Minibinder variants against a sporulation related domain-containing protein

The target was a sporulation related domain-containing protein from Thiomicrorhabdus.

Target sequence: MNLFSHKHLKTTLALCVLSYLPNLAQAFSEPCQLVAQMVGSKTYQVMPLRLASMASPAQINRDWQLQPVENHGAWYIYQTPTPWMTKEQCAPLTKNVGANVIEFVPVLMNKTSGHHAVISGNFIIKVYQYRDLAKVIKQYNFLQLSPLPNPQSVIVDVKPQSSYDRLIETLDKDRDVDLALPILIEP

Starting binder sequence: MRFEQYLQAFADLFTESEVKSILRGYKRTAADPESSDARKKFAESLIDFFEVVLKFIREQKAK

Structure prediction before any mutation:
């Protein structure tokens, strides 16, 4: 427990970051930095100029100047001409094409494979006590997507959120939450 | 954190049998003609993810 306690390690890192940064706001140096650290920063690279969507090139607006660079499964990866995400925004974005709402999500690059990993906004959430699961889902306004065999765990969509990194920090401090892991989708 | 530690967190959450059961459910959903396109796409994404978890669990056992 003590050697592998994610809560103790995350708390130590957060304290160091707080003492290091100005008091106006905690800022990450890159969007999705904490997500990348959680999943393996030596393998995964933050990609501020890349976004993913289930919308194909035929479904998006050409004026957005998005260039498709990869697709796998249901996901299309696009290069943007300028960063669509700021340092403080690791979160889904929505845009409209007529009556249709198109969602974009951030990606990481897997440096070993050369493929993108999609930060879909799907998380596995585990609570310490199963009776608290519904409370946590409601408190954070998560959308329950799928139960899991363990009654203390669930797959949720965490949208809309201002930042996945901020959400991870918040959940790390929640006494009811044992584990919050982003599900990455890659080929 | 290392990518292996990330996968280990999921391997600690699930037994191999549980992952197989999860996969069977999503594969059924993806193959069901009554499933909406959105449900099929969701299921396919989760199949891809849990296949990686299953492979990792089996690799840890095969040492």
């Amino acid at each position: 427990m003590n050697l592998f306690s994610h809560k103790h390690l995350k708390t130590t890192l957060a304290l160091c970051v707080l003492s290091y940064l100005p008091n106006l706001a905690q800022a990450f140096s890159e969007p999705c930095q904490l997500v990348a650290q959680m999943v393996g920063s030596k393998t995964y690279q933050v990609m501020p100029l890349r976004l993913a969507s289930m919308a194909s090139p035929a479904q998006i607006n050409r004026d957005w100047q998005l260039q498709p660079v990869e697709n796998h499964g249901a996901w299309y990866i696009y290069q943007t001409p300028t960063p669509w995400m700021t340092k403080e925004q690791c979160a889904p974005l929505t845009k409209n094409v007529g009556a249709n709402v198109i969602e974009f999500v951030p990606v990481l690059m897997n440096k070993t494979s050369g493929h993108h990993a999609v930060i879909s906004g799907n998380f596995i959430i585990k609570v310490y006590q199963y009776r608290d699961l519904a409370k946590v889902i409601k408190q954070y306004n998560f959308l329950q997507l799928s139960p899991l065999p363990n009654p203390q765990s669930v797959i949720v969509d965490v949208k809309p959120q201002s930042s996945y990194d901020r959400l991870i920090e918040t959940l790390d401090k929640d006494r009811d939450v044992d584990l919050a892991l982003p599900i990455l989708i890659e080929p | 954190m290392r990518f292996e530690q990330y996968l280990q967190a999921f391997a600690d959450l699930f037994t191999e049998s549980e992952v197989k059961s999860i996969l069977r459910g999503y594969k059924r959903t993806a193959a069901d003609p009554e499933s909406s396109d959105a449900r099929k796409k969701f299921a396919e994404s989760l199949i891809d993810f849990f296949e990686v978890v299953l492979k990792f669990i089996r690799e840890q056992k095969a040492k």

All structures and binding outcomes below were predicted from a computed model of the interface, and none was measured.

Step 1. Histidine in place of the binder's Phe50, on helix 3, ranked far worse than the starting design and was dropped. Phe50 had rested against target Ile155, whereas the variant could not be placed reliably on the target. The smaller, more polar imidazole was probably a poor partner for that aliphatic side chain.

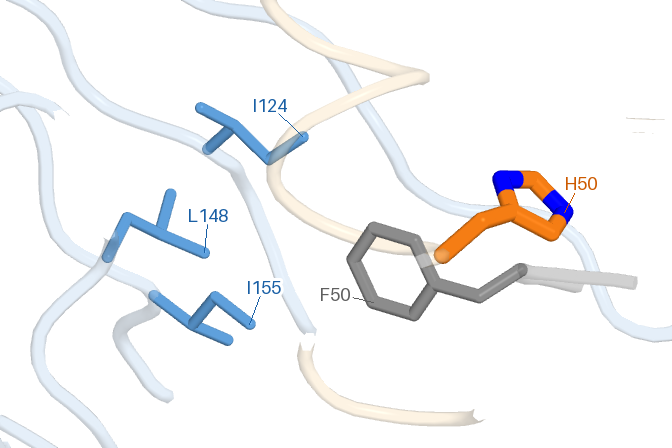
Histidine (orange) in place of binder Phe50 (gray), with target Ile124, Leu148 and Ile155 in blue. In every panel, a dashed line is a polar contact in that particular model; the description keeps to bonds found in a majority of the models.

Step 2. With leucine in place of Phe49, also on helix 3, the modelled interface deteriorated, and the starting design was retained. The ring had packed against target Ile183, which leucine only grazed. Binder Tyr6 gained contact with target Leu181, but Phe50 lost target Ile155, and the hydrogen bonds from binder Met1 and Ser45 to target Gly40 and Trp75, respectively, disappeared. The larger ring may have helped to seat the whole helix.

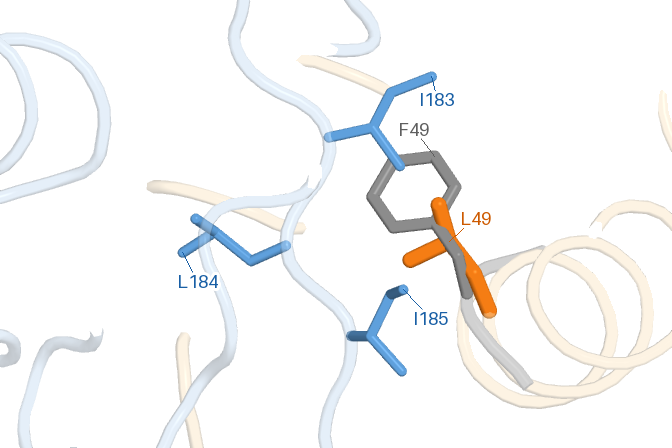
Leucine in place of Phe49, with target Ile183, Leu184 and Ile185.

Step 3. Tryptophan in place of Tyr6, on helix 1, was predicted to be very harmful and was not kept. Tyrosine had lain against target Val39 and Leu184 and hydrogen-bonded to the target backbone at Pro182 and Leu184. The variant had no dependable binding position, plausibly because tryptophan is bulkier and lacks the hydroxyl suited to those bonds.

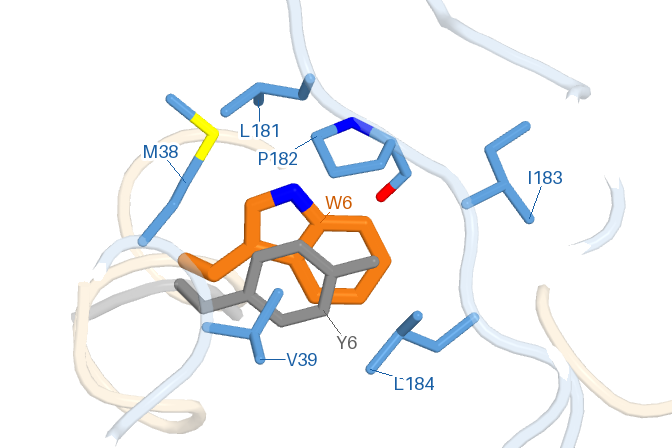
Tryptophan in place of Tyr6, overlaid on the earlier pose, with target Val39, Pro182 and Leu184.

Step 4. Tyrosine in place of Leu13, further along helix 1, made the design much less likely to bind, by the model, so leucine stayed. Leu13 had contacted target Lys126 and Leu179, but the variant's placement was uncertain. A long, rigid ring may not have fitted the space that leucine occupied.

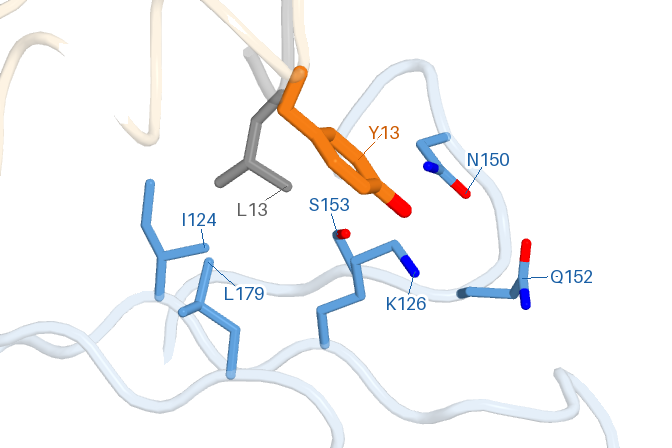
Tyrosine in place of Leu13, overlaid on the earlier pose, with target Ile124, Lys126 and Leu179.

Step 5. The modelled interface improved with methionine in place of Leu46, on helix 3, and this variant became the best design so far. Leucine had only brushed target Asn122, Ile155 and Ile183, while methionine packed against Ile183. Its longer, flexible side chain apparently reached nonpolar surface that the branched leucine could not cover.

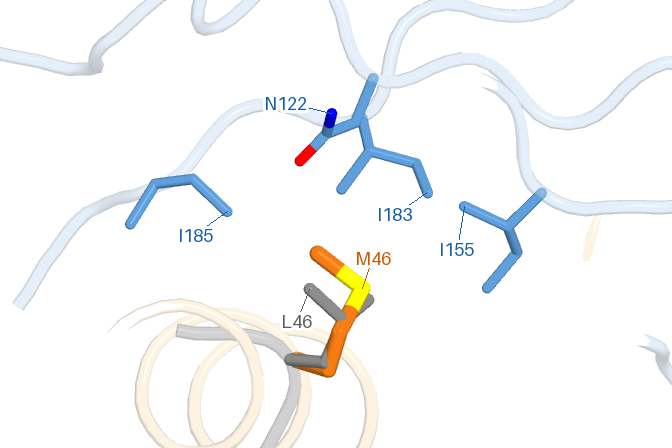
Methionine in place of Leu46, with target Asn122, Ile155 and Ile183.

Step 6. Methionine in place of Phe10, on helix 1, ranked worse than the Met46 design and was set aside. Both side chains contacted target Ile124 and Leu181, so the contacts did not explain the difference. A flat, rigid ring may have covered this hydrophobic patch better than a flexible chain.

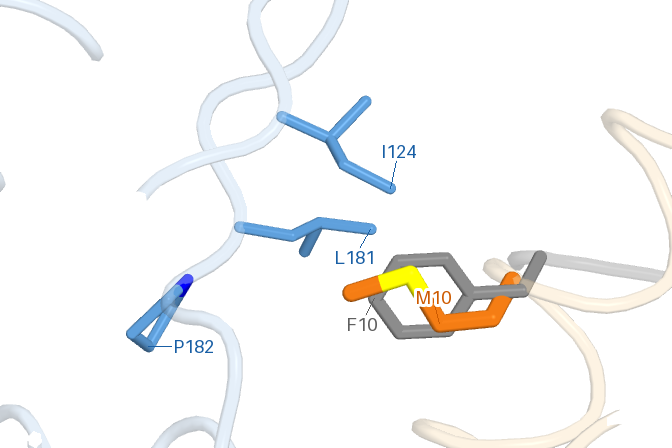
Methionine in place of Phe10, with target Ile124, Leu181 and Pro182.

Step 7. Histidine in place of Met1, in the N-terminal loop, was predicted to be harmless but offered no advantage and was not adopted. Met1 had formed a backbone-to-backbone hydrogen bond with target Gln37 and leaned on target Met38. Histidine held no stable contact, which suggested that these terminal interactions contributed little.

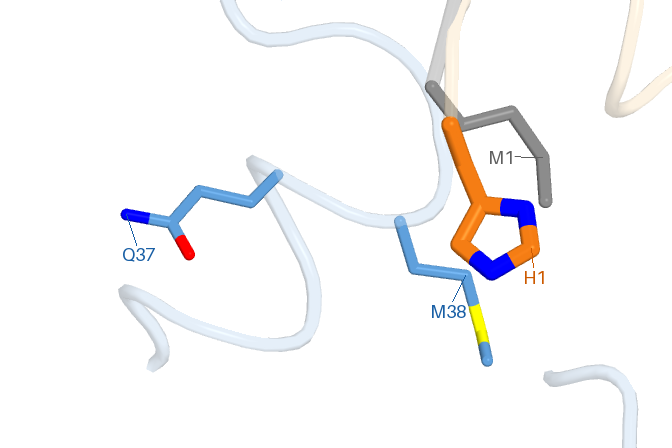
Histidine in place of Met1, with target Gln37 and Met38.

Step 8. Leucine in place of Phe14, in the loop after helix 1, was predicted to be harmful, and phenylalanine remained. The ring had spanned target Ile124 and Leu148, whereas leucine made only glancing contact with target Pro149. The smaller side chain probably left that hydrophobic surface less well covered.

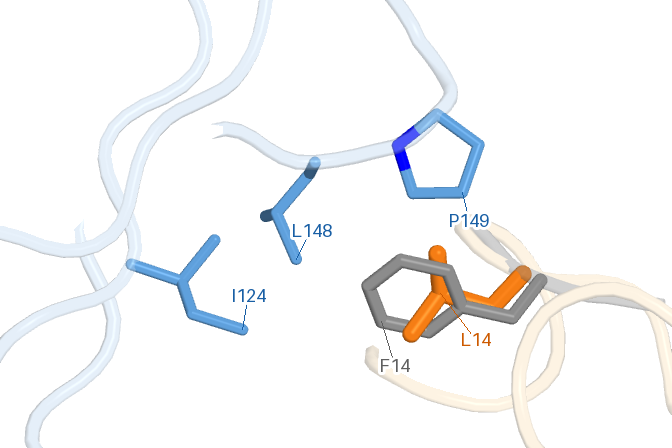
Leucine in place of Phe14, with target Ile124, Leu148 and Pro149.

Step 9. Isoleucine in place of Asp48, on helix 3, ranked better and was carried forward with Met46. Aspartate had made marginal contact with target Glu186, while isoleucine settled against target Ile185. The gain could have come from added nonpolar packing, from removing a negative charge near another, or from both.

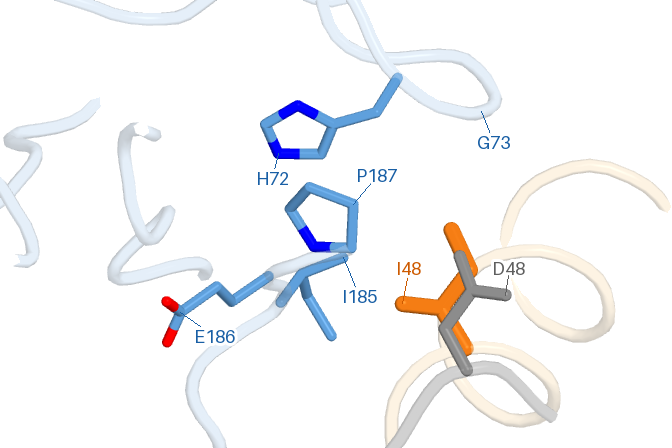
Isoleucine in place of Asp48, with target Ile185, Glu186 and Pro187.

Step 10. With threonine in place of Tyr26, on helix 2, the ranking was essentially unchanged, and tyrosine was kept. Tyr26 had hydrogen-bonded to target Ser146, and the much shorter threonine made no consistent contact. That bond seemed dispensable, perhaps because water could satisfy the serine equally well.

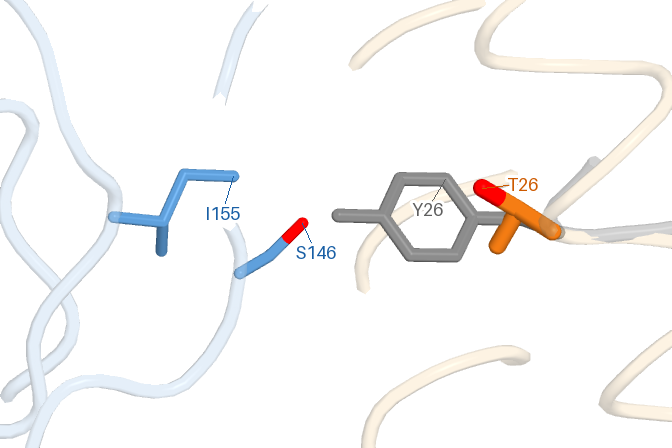
Threonine in place of Tyr26, with target Ser146 and Ile155.

Step 11. Arginine in place of Phe3, on helix 1, made binding more likely, by the model, and joined Met46 and Ile48 in the best design so far. Phe3 had contacted target Tyr44 and shared a backbone hydrogen bond with target Val39. Arginine gave up that bond but lay against target Thr43 and Tyr44, hydrogen-bonded to Tyr44 and formed a salt bridge with target Glu186. Binder Tyr6 also gained packing against target Leu184, while Met1 lost a backbone bond to target Gly40. Arginine probably suited this site because its long stem preserved packing while its charged tip found polar partners.

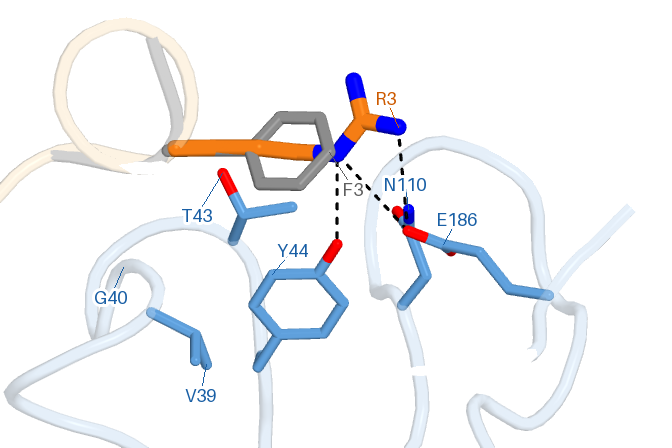
Arginine in place of Phe3, with target Val39, Thr43, Tyr44 and Glu186.

Step 12. Threonine in place of Arg2, in the N-terminal loop, ranked level with the best design so far and was not taken up. Arg2 had sat near the like charge of target Lys42, whereas threonine lightly touched target Val39 and Gly40. Any relief of repulsion may have been small, or offset by the accompanying loss of packing between binder Tyr6 and target Leu184.

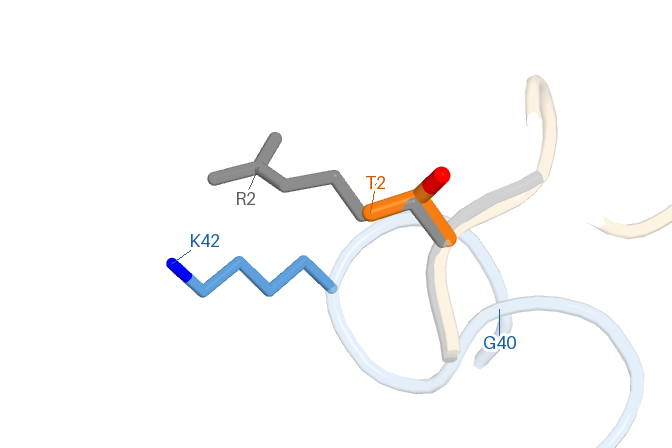
Threonine in place of Arg2, with target Gly40 and Lys42.

Step 13. Leucine in place of Phe14, now in a binder carrying Arg3 and Ile48, was predicted to be harmless, though it did not displace the best design so far. The loop phenylalanine had contacted target Ile124, Leu148 and Pro149, and leucine retained only Pro149. That contact was firmer than in step 8, which may partly explain the milder outcome. The cost of this mutation appeared to depend on the rest of the binder.

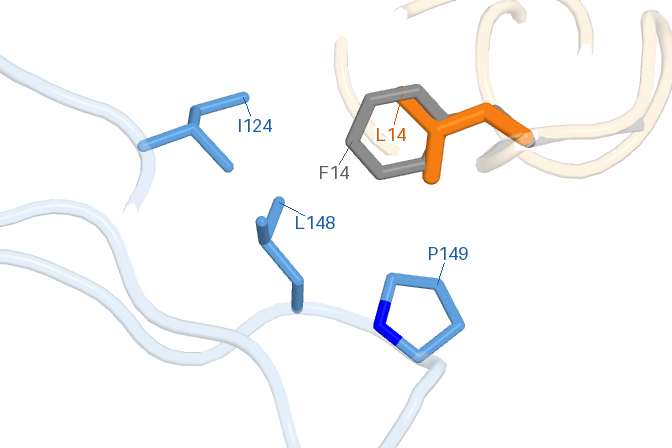
Leucine in place of Phe14, with target Ile124, Leu148 and Pro149.

Step 14. Glutamate in place of Met1 left the ranking about the same and was not carried forward. Methionine's backbone bond to target Gln37 and its contact with target Met38 vanished. Glutamate found no lasting partner, although binder Arg2 came to rest on target Gly40. As in step 7, the first residue seemed to matter little.

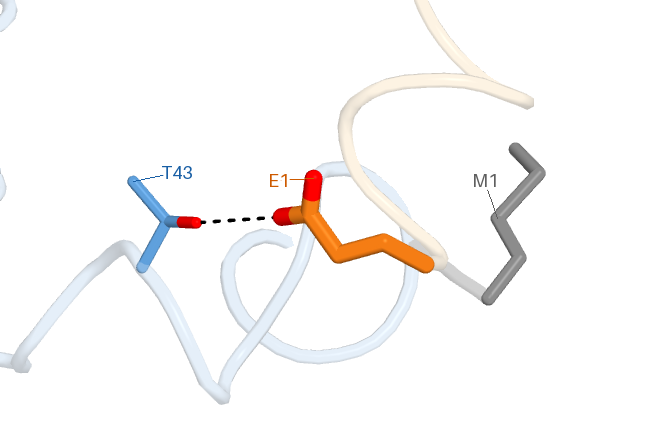
Glutamate in place of Met1, with the earlier binder overlaid on the new pose and target Thr43 shown.

Step 15. The modelled interface deteriorated sharply with arginine in place of Phe10, and the mutation was discarded. The ring had covered target Ile124 and Leu181, but arginine scarcely reached Leu181. Elsewhere on helix 1, Arg3 lost its salt bridge to target Glu186, and Tyr6 lost its packing and hydrogen bond with target Leu184. New contacts from binder Met1, Tyr6 and Leu13 to target Gly40, Leu181 and Ile124, respectively, did not compensate. A charge on this hydrophobic patch probably unsettled the helix, and together with step 6 the result pointed to a preference for a nonpolar ring.

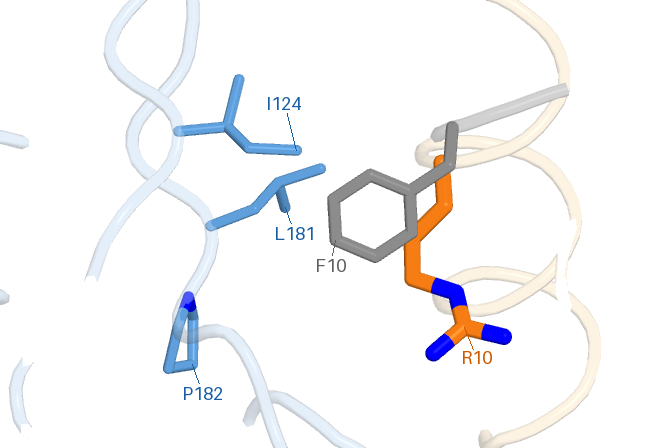
Arginine in place of Phe10, with target Ile124, Leu181 and Pro182.

Step 16. Tyrosine in place of Phe42, on helix 3, was predicted to be neutral, so phenylalanine stayed. Both rings lay against target Leu145, and tyrosine added a hydrogen bond to target Ser146. As in step 10, bonding to this serine seemed worth little, possibly because it only replaced bonds to water.

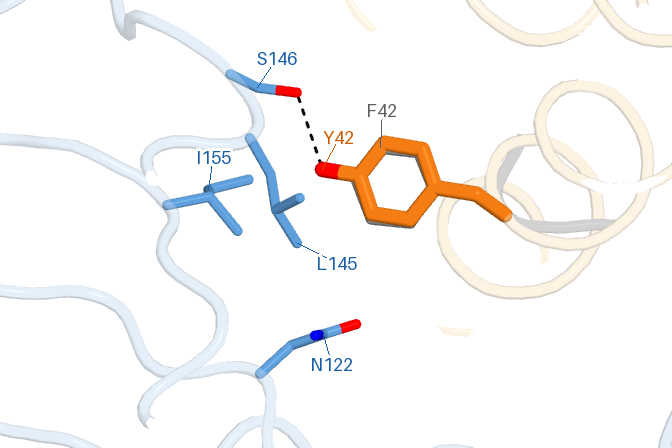
Tyrosine in place of Phe42, with target Leu145 and Ser146.

The best design overall combined methionine in place of Leu46, isoleucine in place of Asp48 and arginine in place of Phe3. It ranked far better than the starting design, and its interface was predicted with confidence.

Final binder sequence: MRREQYLQAFADLFTESEVKSILRGYKRTAADPESSDARKKFAESMIIFFEVVLKFIREQKAK

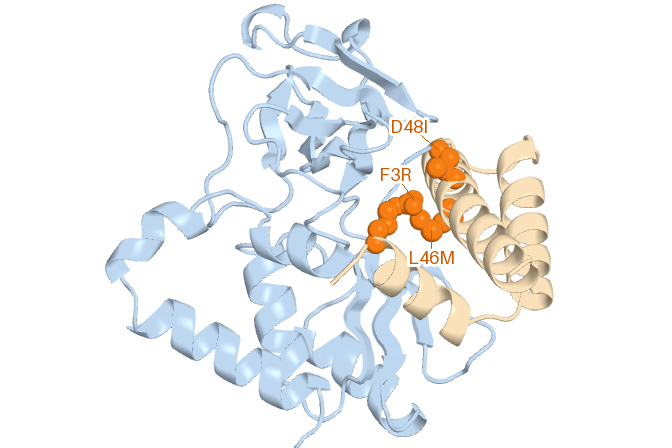
The final complex, with the target pale blue, the binder pale orange and the side chains that differ from the start as orange spheres.

The predictions favored a closely fitted hydrophobic interface carried by helices 1 and 3. On helix 1, they favored Phe10 against target Ile124 and Leu181, the compact Leu13 against target Lys126 and Leu179, and Tyr6 bonded to the target backbone, with Arg3 supplying a positive partner for target Glu186. On helix 3, they favored aromatic Phe49 and Phe50 against target Ile183 and Ile155, and nonpolar Met46 and Ile48 against target Ile183 and Ile185. Phenylalanine was the safer choice at binder position 14, while positions 1, 2, 26 and 42 tolerated the mutations tried. The changes to avoid in the binder, by the model, were bulkier rings at positions 6 and 13, a smaller side chain at 49, a polar ring at 50, and loss of the ring at 10, especially to a charged residue.